The target is an Hpt domain-containing protein from an unclassified Paenibacillus.

Target sequence: MWGNKTELYHRILRLFVQNHAETAVKIREALQADDIKKAILLVHTLKGIASNIGAIDISSSAYVLQVAMDETILDSQSNYEQLESKLTEVNRKLEGVLAAIDNYMR

Starting nanobody, numbered sequentially: QVQLQESGGGLVQAGGSLRLSCAASAADFSSYRVGWYRQAPGKERAAAAAASSNGYTRAADSVKGRFTISRDNAKNTVYLQMNSLKPEDTAVYYCAAGLGYRYPYSYWGQGTQVTVSS

Folding the sequences together gives this model.
């Protein structure tokens, strides 16, 4: 009875791993290229997908990072330390979820 | 090693418009973030509007919908179009540039005075 829902759920988790294993690296690369629009898109996508799989801590941290990235262009002083801290937090949580998915799906 | 020079300031009636220009001397101007900042008498310098090197723009809430930043990379020039001006927009306006994510706005012009009378 529940086999189709389990298989669909596993497919969703596999796509999350495939598409988001490198998301923090891609965000950092976009920021280094001053491509704020791309960085915001990547964070926004992660926020939405993380929410869909129940990774609420990632989704919340991604939102905080998104707000900080949007504000950084107006800030006349460096906010590199704050952005890096928020990106590191998102990545730590992401790595934890990726490891949990790996354990779950063996 | 970027030099910035503002122009276009002056006296204008409330409700009027001005366009500020900022000429930049930089070999790789297109790689810089650019922004306009302002300092009113007795106040701290505050952002008005900024643009990333790839065209993402943001205006401060206090001027959103009235001020528009733009850039012309072929002319190494940044503009601030200011519409529906109010007396509280009276300030010295500074052009600024920086290399984005890791580097603050490190280069600043001398400023141009904008005075809005009622």
């Amino acid at each position: 009875m529940w086999g189709n829902k389990t298989e669909l759920y596993h497919r969703i988790l596999r796509l999350f791993v495939q598409n988001h294993a490198e998301t923090a690296v891609k965000i950092r690369e976009a920021l280094q290229a001053d491509d704020i629009k791309k960085a915001i898109l990547l964070v926004h996508t992660l926020k939405g997908i993380a929410s869909n799989i129940g990774a609420i801590d990632i989704s919340s941290s991604a939102y905080v990072l998104q707000v900080a990235m949007d504000e950084t262009i107006l800030d006349s002083q460096s906010n590199y330390e704050q952005l890096e801290s928020k990106l590191t937090e998102v990545n730590r949580k992401l790595e934890g979820v990726l490891a949990a998915i790996d354990n779950y799906m063996r | 090693q970027v030099q910035l020079q503002e122009s276009g300031g002056g006296l204008v009636q409330a409700g009027g418009s001005l366009r500020l220009s900022c000429a930049a001397s930089a070999a790789d101007f297109s790689s810089y973030r650019v922004g306009w900042y302002r300092q009113a008498p007795g106040k701290e310098r505050a952002a008005a509007a900024a643009a990333s090197s790839n065209g993402y723009t943001r205006a401060a809430d206090s001027v959103k919908g009235r001020f528009t930043i733009s850039r012309d990379n072929a002319k190494n020039t940044v503009y601030l179009q200011m519409n529906s001006l109010k007396p509280e927009d009276t300030a010295v306006y500074y052009c600024a540039a920086g290399l984005g994510y890791r580097y603050p706005y490190s280069y600043w012009g001398q400023g141009t005075q904008v005075t809005v009378s009622s």

Every structure and effect on binding described here comes from computation, not experiment.

Q: Is predicted binding lower or higher after R33T/S52W?

A: Much lower. The binder's Arg33 (CDR1) forms a salt bridge with target Asp34 and rests against Ile73, while its Ser52 (CDR2) only grazes that area. The variant has no reliable pose. Threonine cannot replace the charge and tryptophan may be too bulky, but either could be responsible.

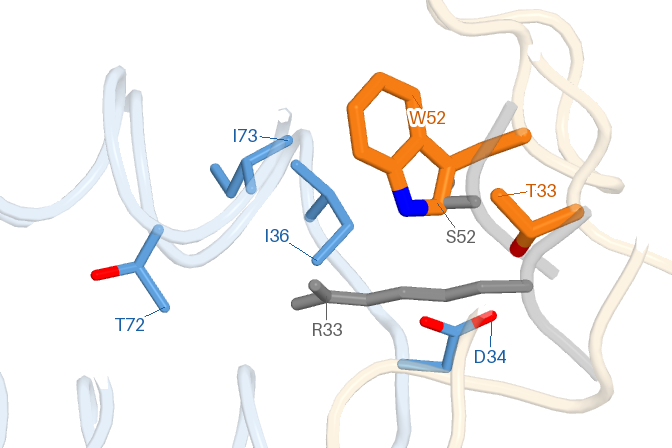
R33T/S52W near target Asp34, Ile36, Thr72 and Ile73, with old side chains gray, new ones orange and target residues blue. The close-ups each come from a single predicted structure, whose polar contacts are dashed; a bond that most other predictions lack is treated as absent in the text.

Q: What is the predicted consequence of Y56F/P104D for target engagement?

A: Probably weaker engagement. Phenylalanine at CDR2 position 56 still lies against target Ile36 and Ile40, but lacks the hydroxyl that bonds to Asp70. In CDR3, Asp104 gains a hydrogen bond to the target's Ser78 backbone. The binder's Arg58 and Tyr101 each lose a hydrogen bond too, so the losses may outweigh that gain.

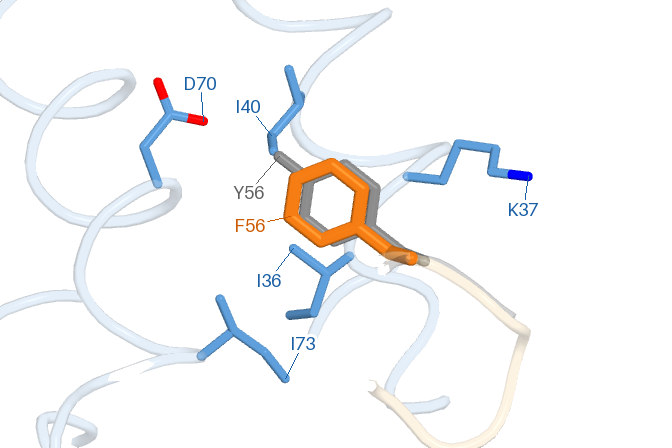
Y56F with target Ile36, Lys37, Ile40, Asp70 and Ile73.

Q: Is the S31A/P104T variant likely to gain or lose affinity?

A: It is predicted to gain, and becomes the working design. Binder position 31, in CDR1, makes no steady contact either way. Pro104 lies against target Gln77 and Ser78, whereas Thr104 meets Asn79. The binder's Arg33 and Tyr103 gain hydrogen bonds to target Thr72 and the Leu31 backbone, respectively. Removing the rigid proline may let CDR3 settle differently, though neither substitution is tested alone.

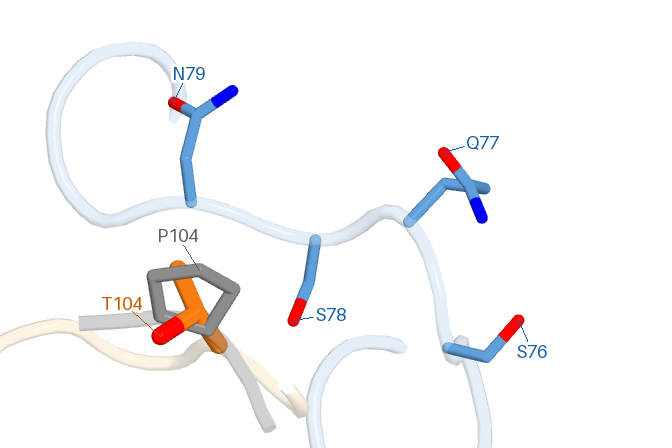
P104T beside target Ser76, Gln77, Ser78 and Asn79.

Q: Would Y101F/Y105F be expected to make the binder worse or better?

A: Worse. In CDR3, Tyr101 now hardly reaches the target, whereas Phe101 nestles among target Leu31, Ile36, Tyr80 and Leu83. However, Phe105 lacks tyrosine's hydrogen bond to the target's Ile73 backbone, and the binder's Arg33 trades its Asp34 salt bridge for backbone bonds. Extra hydrophobic contact does not guarantee a better interface.

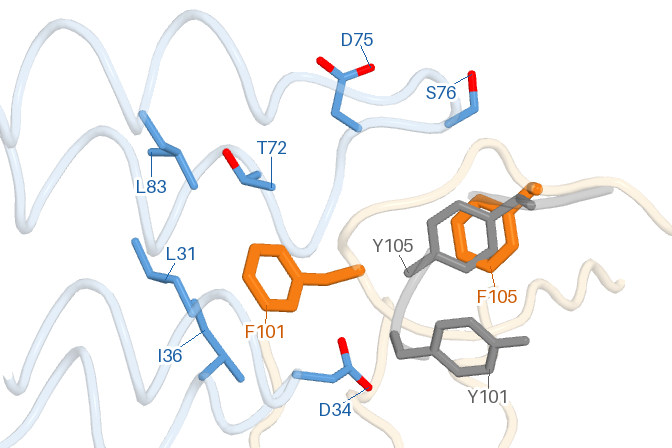
Y101F/Y105F, with the old binder laid onto the new pose, near target Leu31, Asp34, Ile36, Asp75, Ser76 and Leu83.

Q: Does A50L/R102T lower or raise predicted binding?

A: It lowers it sharply, leaving no dependable pose. The binder's Ala50 (CDR2) sits against target Ile73, where leucine may not fit. Its Arg102 (CDR3) bonds to target Tyr80 backbone to backbone, which threonine could in principle also do, so crowding at 50 is the simpler guess.

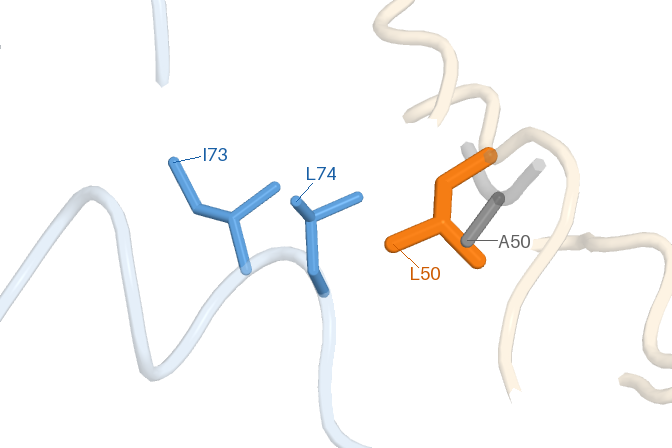
A50L beside target Ile73 and Leu74.

Q: What should A50T/S53Q do to modelled engagement?

A: Probably weaken it greatly. Again no pose can be trusted. Threonine puts a branched, polar group against target Ile73, and glutamine may be too long to reproduce the hydrogen bonding of CDR2's Ser53 with target Asp34. Both enlargements of Ala50 fare badly, suggesting tight space, although each comes with another substitution.

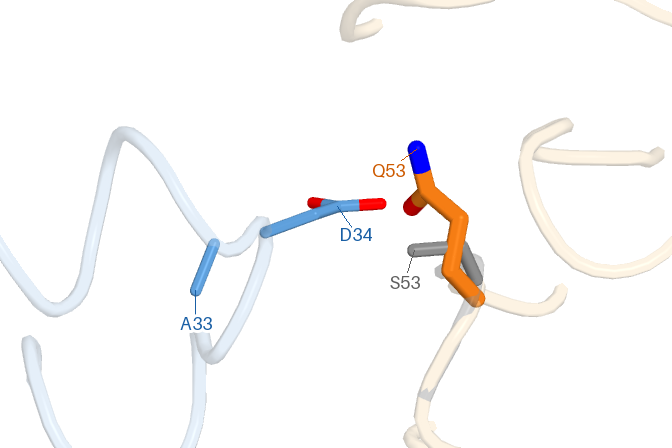
S53Q, with the variant laid onto the earlier design's pose, beside target Ala33 and Asp34.

Q: Is A51D/Y105F predicted to gain or lose affinity?

A: To lose a great deal. The binder's Ala51 (CDR2) only brushes target Ile73, and aspartate makes no lasting contact. Phe105 stays against target Asp75 and Ser76 but gives up the Ile73 backbone bond, and the binder's Arg33 again loses its salt bridge. These changes hardly explain so large a drop; a charge at 51 might disturb the nanobody itself.

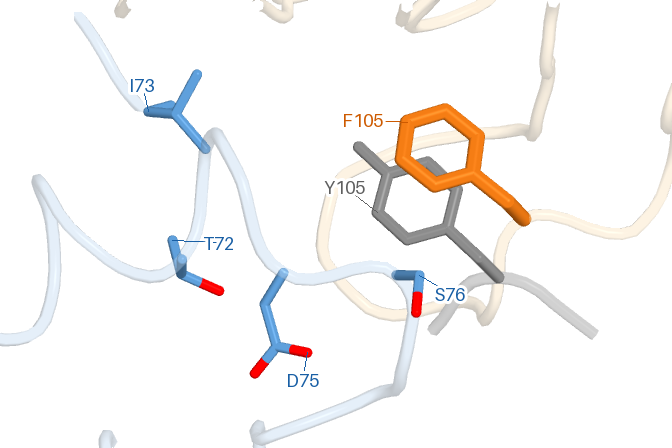
Y105F with target Thr72, Ile73, Asp75 and Ser76.

Q: Hypothetically, would R58H/Y105E make the binder worse or better?

A: Much worse, by prediction. In CDR2, His58 keeps arginine's contacts with target Asp70, Ile73 and Leu74, but not its salt bridge to Asp70. Glu105 loses tyrosine's contacts and brings a negative charge close to target Asp75, making repulsion a plausible contributor.

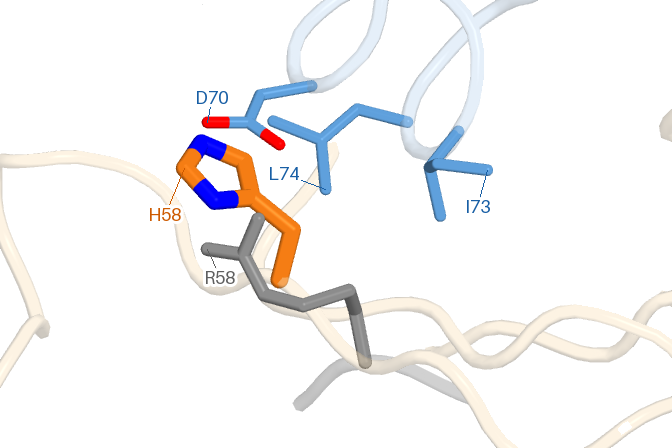
R58H against target Asp70, Ile73 and Leu74.

Q: Is computed binding lower or higher after N54D/Y101I?

A: Higher, and this variant becomes the working design. The binder's Asn54 (CDR2) bonds to target Asp35. Asp54 sits near that like charge, yet bonds to the backbone of target Ile36, Lys37 and Lys38. Exposed backbone NH groups at the start of a helix suit a carboxylate, which may outweigh the repulsion. Ile101 also contacts target Gln32 and bonds to its backbone, so the credit cannot be divided.

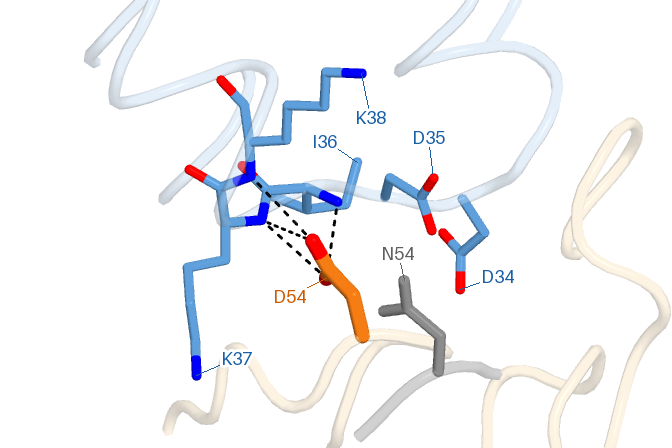
N54D with target Asp34, Asp35, Ile36, Lys37 and Lys38.

Q: How is Y103N/Y105N predicted to affect engagement?

A: Probably weaker engagement. In CDR3, Tyr103 lies along target Ser78, Asn79 and Tyr80 and bonds to the Tyr80 backbone, while Tyr105 holds Ser76. Neither asparagine keeps a steady contact, perhaps because it is too small and polar to cover this surface.

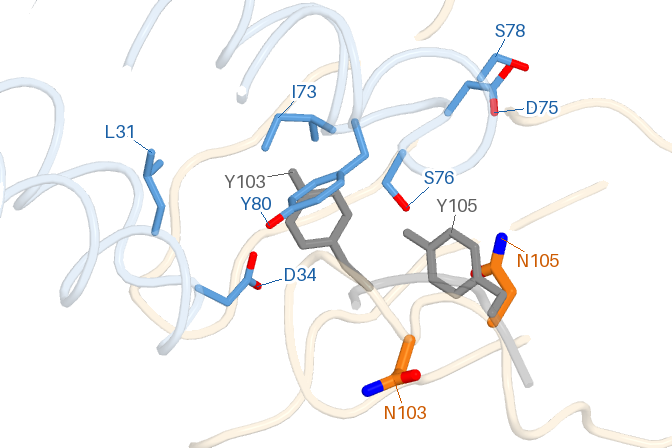
Y103N/Y105N near target Ile73, Asp75, Ser76, Ser78 and Tyr80.

Q: Is G100E/Y103R expected to gain or lose affinity?

A: To lose heavily, with no credible pose. The binder's Gly100 (CDR3) skims target Gln32, Ala33 and Asp34, so glutamate would add bulk and negative charge near an aspartate. Arg103 removes the ring that lies against target Tyr80. Either could unsettle the loop.

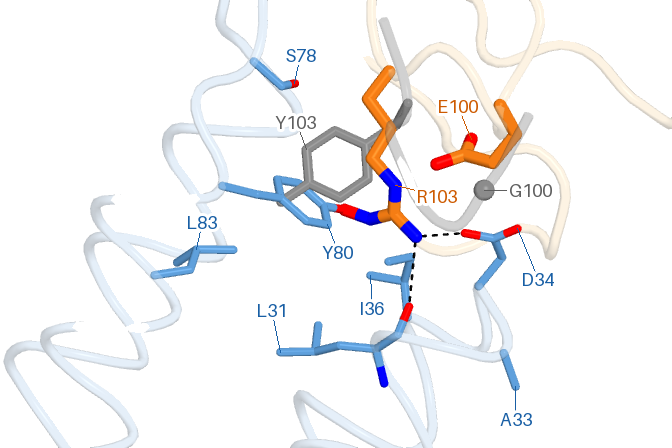
G100E/Y103R near target Leu31, Ala33, Asp34, Ser78 and Tyr80.

Q: Would I101D/Y103N make the modelled binder worse or better?

A: Worse. Asp101 loses isoleucine's hold on target Gln32, and Asn103 only grazes target Ser78 and Tyr80. All three variants that replace Tyr103 do worse, which suggests its ring matters, though it is never changed alone.

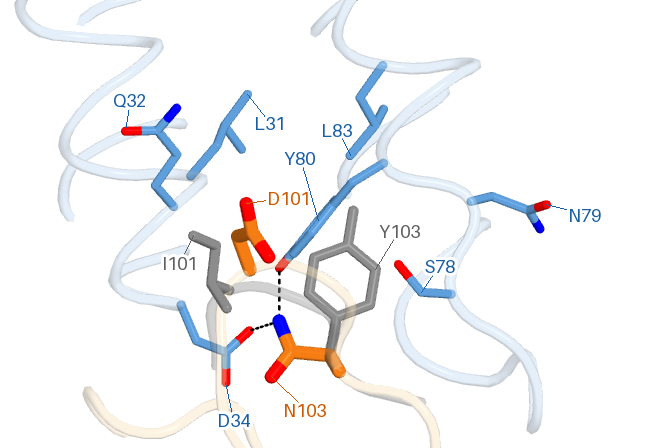
I101D/Y103N near target Gln32, Asp34, Ser78, Asn79 and Tyr80.

Q: After R33S/S53P, is predicted binding lower or higher?

A: Much lower, and the pose shifts. Ser33 keeps none of arginine's contacts with target Asp34 and Ile73. Pro53 still touches Asp34 but, having neither a hydroxyl nor a backbone NH, loses serine's hydrogen bonds to target Ala33, Asp34 and Asp35. Two polar anchors appear to go at once.

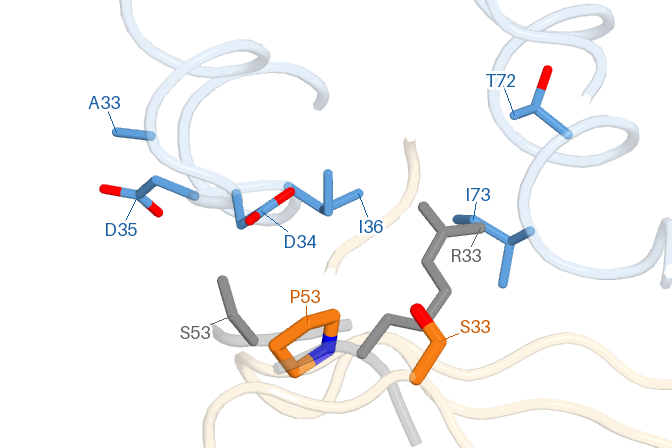
R33S/S53P with target Ala33, Asp34, Asp35 and Ile73.

Q: What consequence is predicted for engagement with D54G/G100R?

A: Probably weaker engagement. Gly54 removes the like-charge pairing with target Asp35, but also the bonds to the backbone of Ile36, Lys37 and Lys38. Arg100 touches target Asp34 without forming a salt bridge. This fits the idea that Asp54's hydrogen bonds are worth their electrostatic cost.

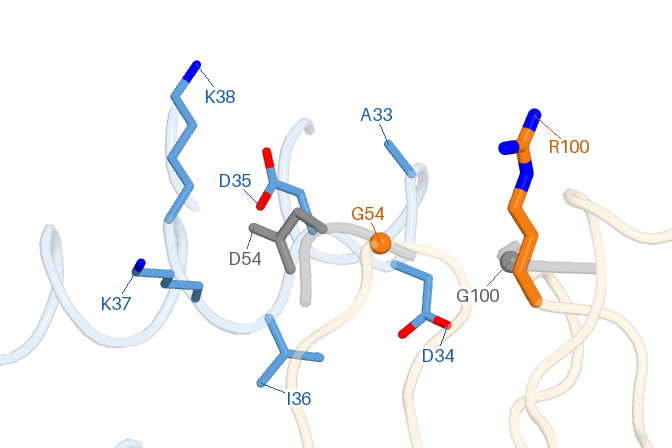
D54G/G100R near target Asp34, Asp35, Ile36, Lys37 and Lys38.

Q: Is R58V/Y105L likely to gain or lose affinity?

A: A gain is predicted, and this becomes the working design. Val58 keeps contact with target Asp70, Ile73 and Leu74 without the salt bridge, and Leu105 preserves the contact and backbone bond with target Ser76. The binder's Arg33 loses its Asp34 salt bridge but adds a bond to the Asp75 backbone, while its Ile101 now lies against target Ile36, Ile73 and Tyr80. Compact nonpolar side chains may seat the binder better; neither salt bridge seems essential.

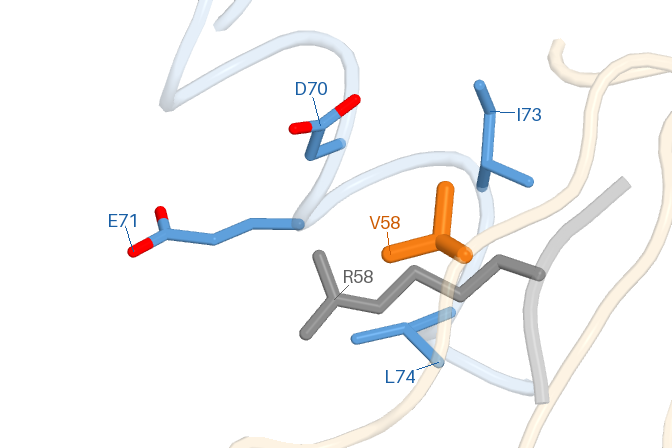
R58V with target Asp70, Glu71, Ile73 and Leu74.

Q: Would Y56M/I101N be expected to leave the binder worse or better?

A: Much worse. Met56 touches target Lys37 and Ile40 but loses Ile36, Ile73 and the hydrogen bond to Asp70. Asn101 bonds to target Asp34 yet leaves Ile36, Ile73 and Tyr80. Both substitutions withdraw from the same hydrophobic patch, which probably explains the drop.

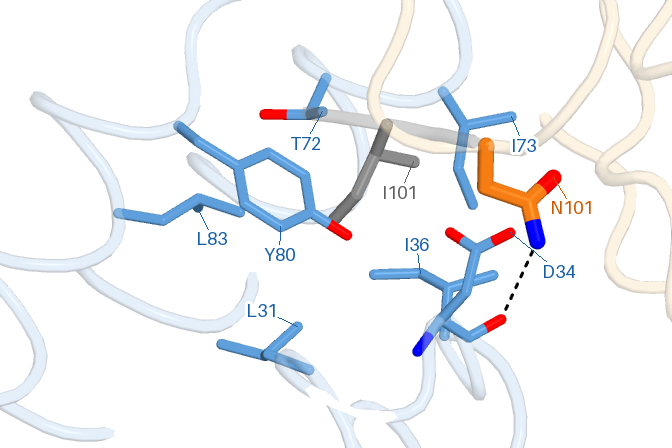
I101N among target Leu31, Asp34, Ile36, Ile73, Tyr80 and Leu83.

Q: Is predicted binding lower or higher with V58Y/L105W?

A: Lower. Tyr58 loses valine's contact with target Ile73, and Trp105 only skims the target, without the Ser76 backbone bond. The binder's Arg33 and Tyr37 also lose bonds to the target backbone from Ile73 to Asp75. The larger rings may hold the binder away from this stretch.

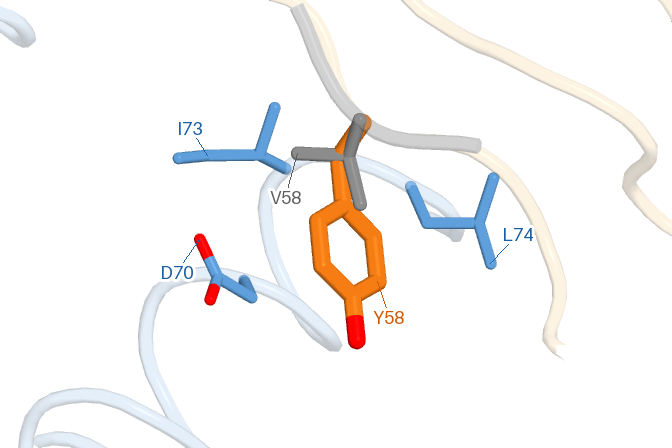
V58Y against target Asp70, Ile73 and Leu74.

The best design overall carries S31A/N54D/R58V/Y101I/P104T/Y105L and is predicted to bind far better than the start, with a confidently modelled interface.

Final sequence: QVQLQESGGGLVQAGGSLRLSCAASAADFSAYRVGWYRQAPGKERAAAAAASSDGYTVAADSVKGRFTISRDNAKNTVYLQMNSLKPEDTAVYYCAAGLGIRYTLSYWGQGTQVTVSS

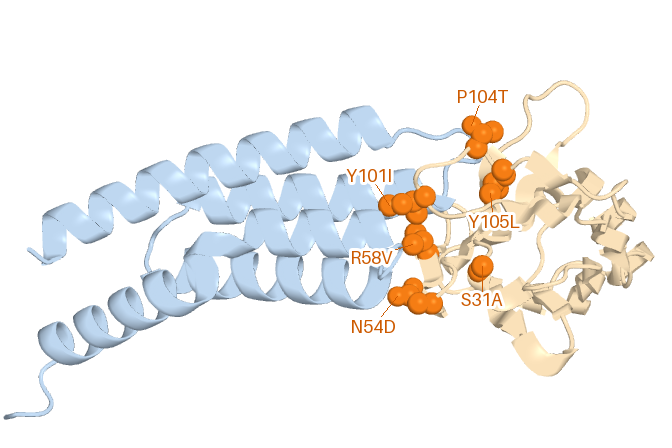
The final complex, with the target pale blue, the binder pale orange and side chains that differ from the start as orange spheres.

Because substitutions come in pairs, the lessons for single positions are inferences. The predictions favor nonpolar cover over target Ile36, Ile40, Ile73, Leu74 and Tyr80, supplied by the binder's small Ala47 and Ala50, branched Val58 and Ile101, and Tyr56, whose hydroxyl also reaches target Asp70.

Around that patch, they favor hydrogen bonds, mostly to the target's backbone: from Arg33 to Ile73 and Asp75, framework Tyr37 to Leu74, Asp54 to Ile36 and Lys37, Thr104 to Ser78, and the Leu105 backbone to Ser76. They also favor a small hydrogen-bonding side chain at binder position 53, facing target Asp34, and keeping tyrosine at 103.

They disfavor shortening the binder's Arg33, enlarging Ala50, Ser52 or Gly100, putting small polar residues at 101, adding negative charge at 51 or 105, and restoring large rings at 58 and 105. On this target, close fit and backbone hydrogen bonds appear to count for more than salt bridges.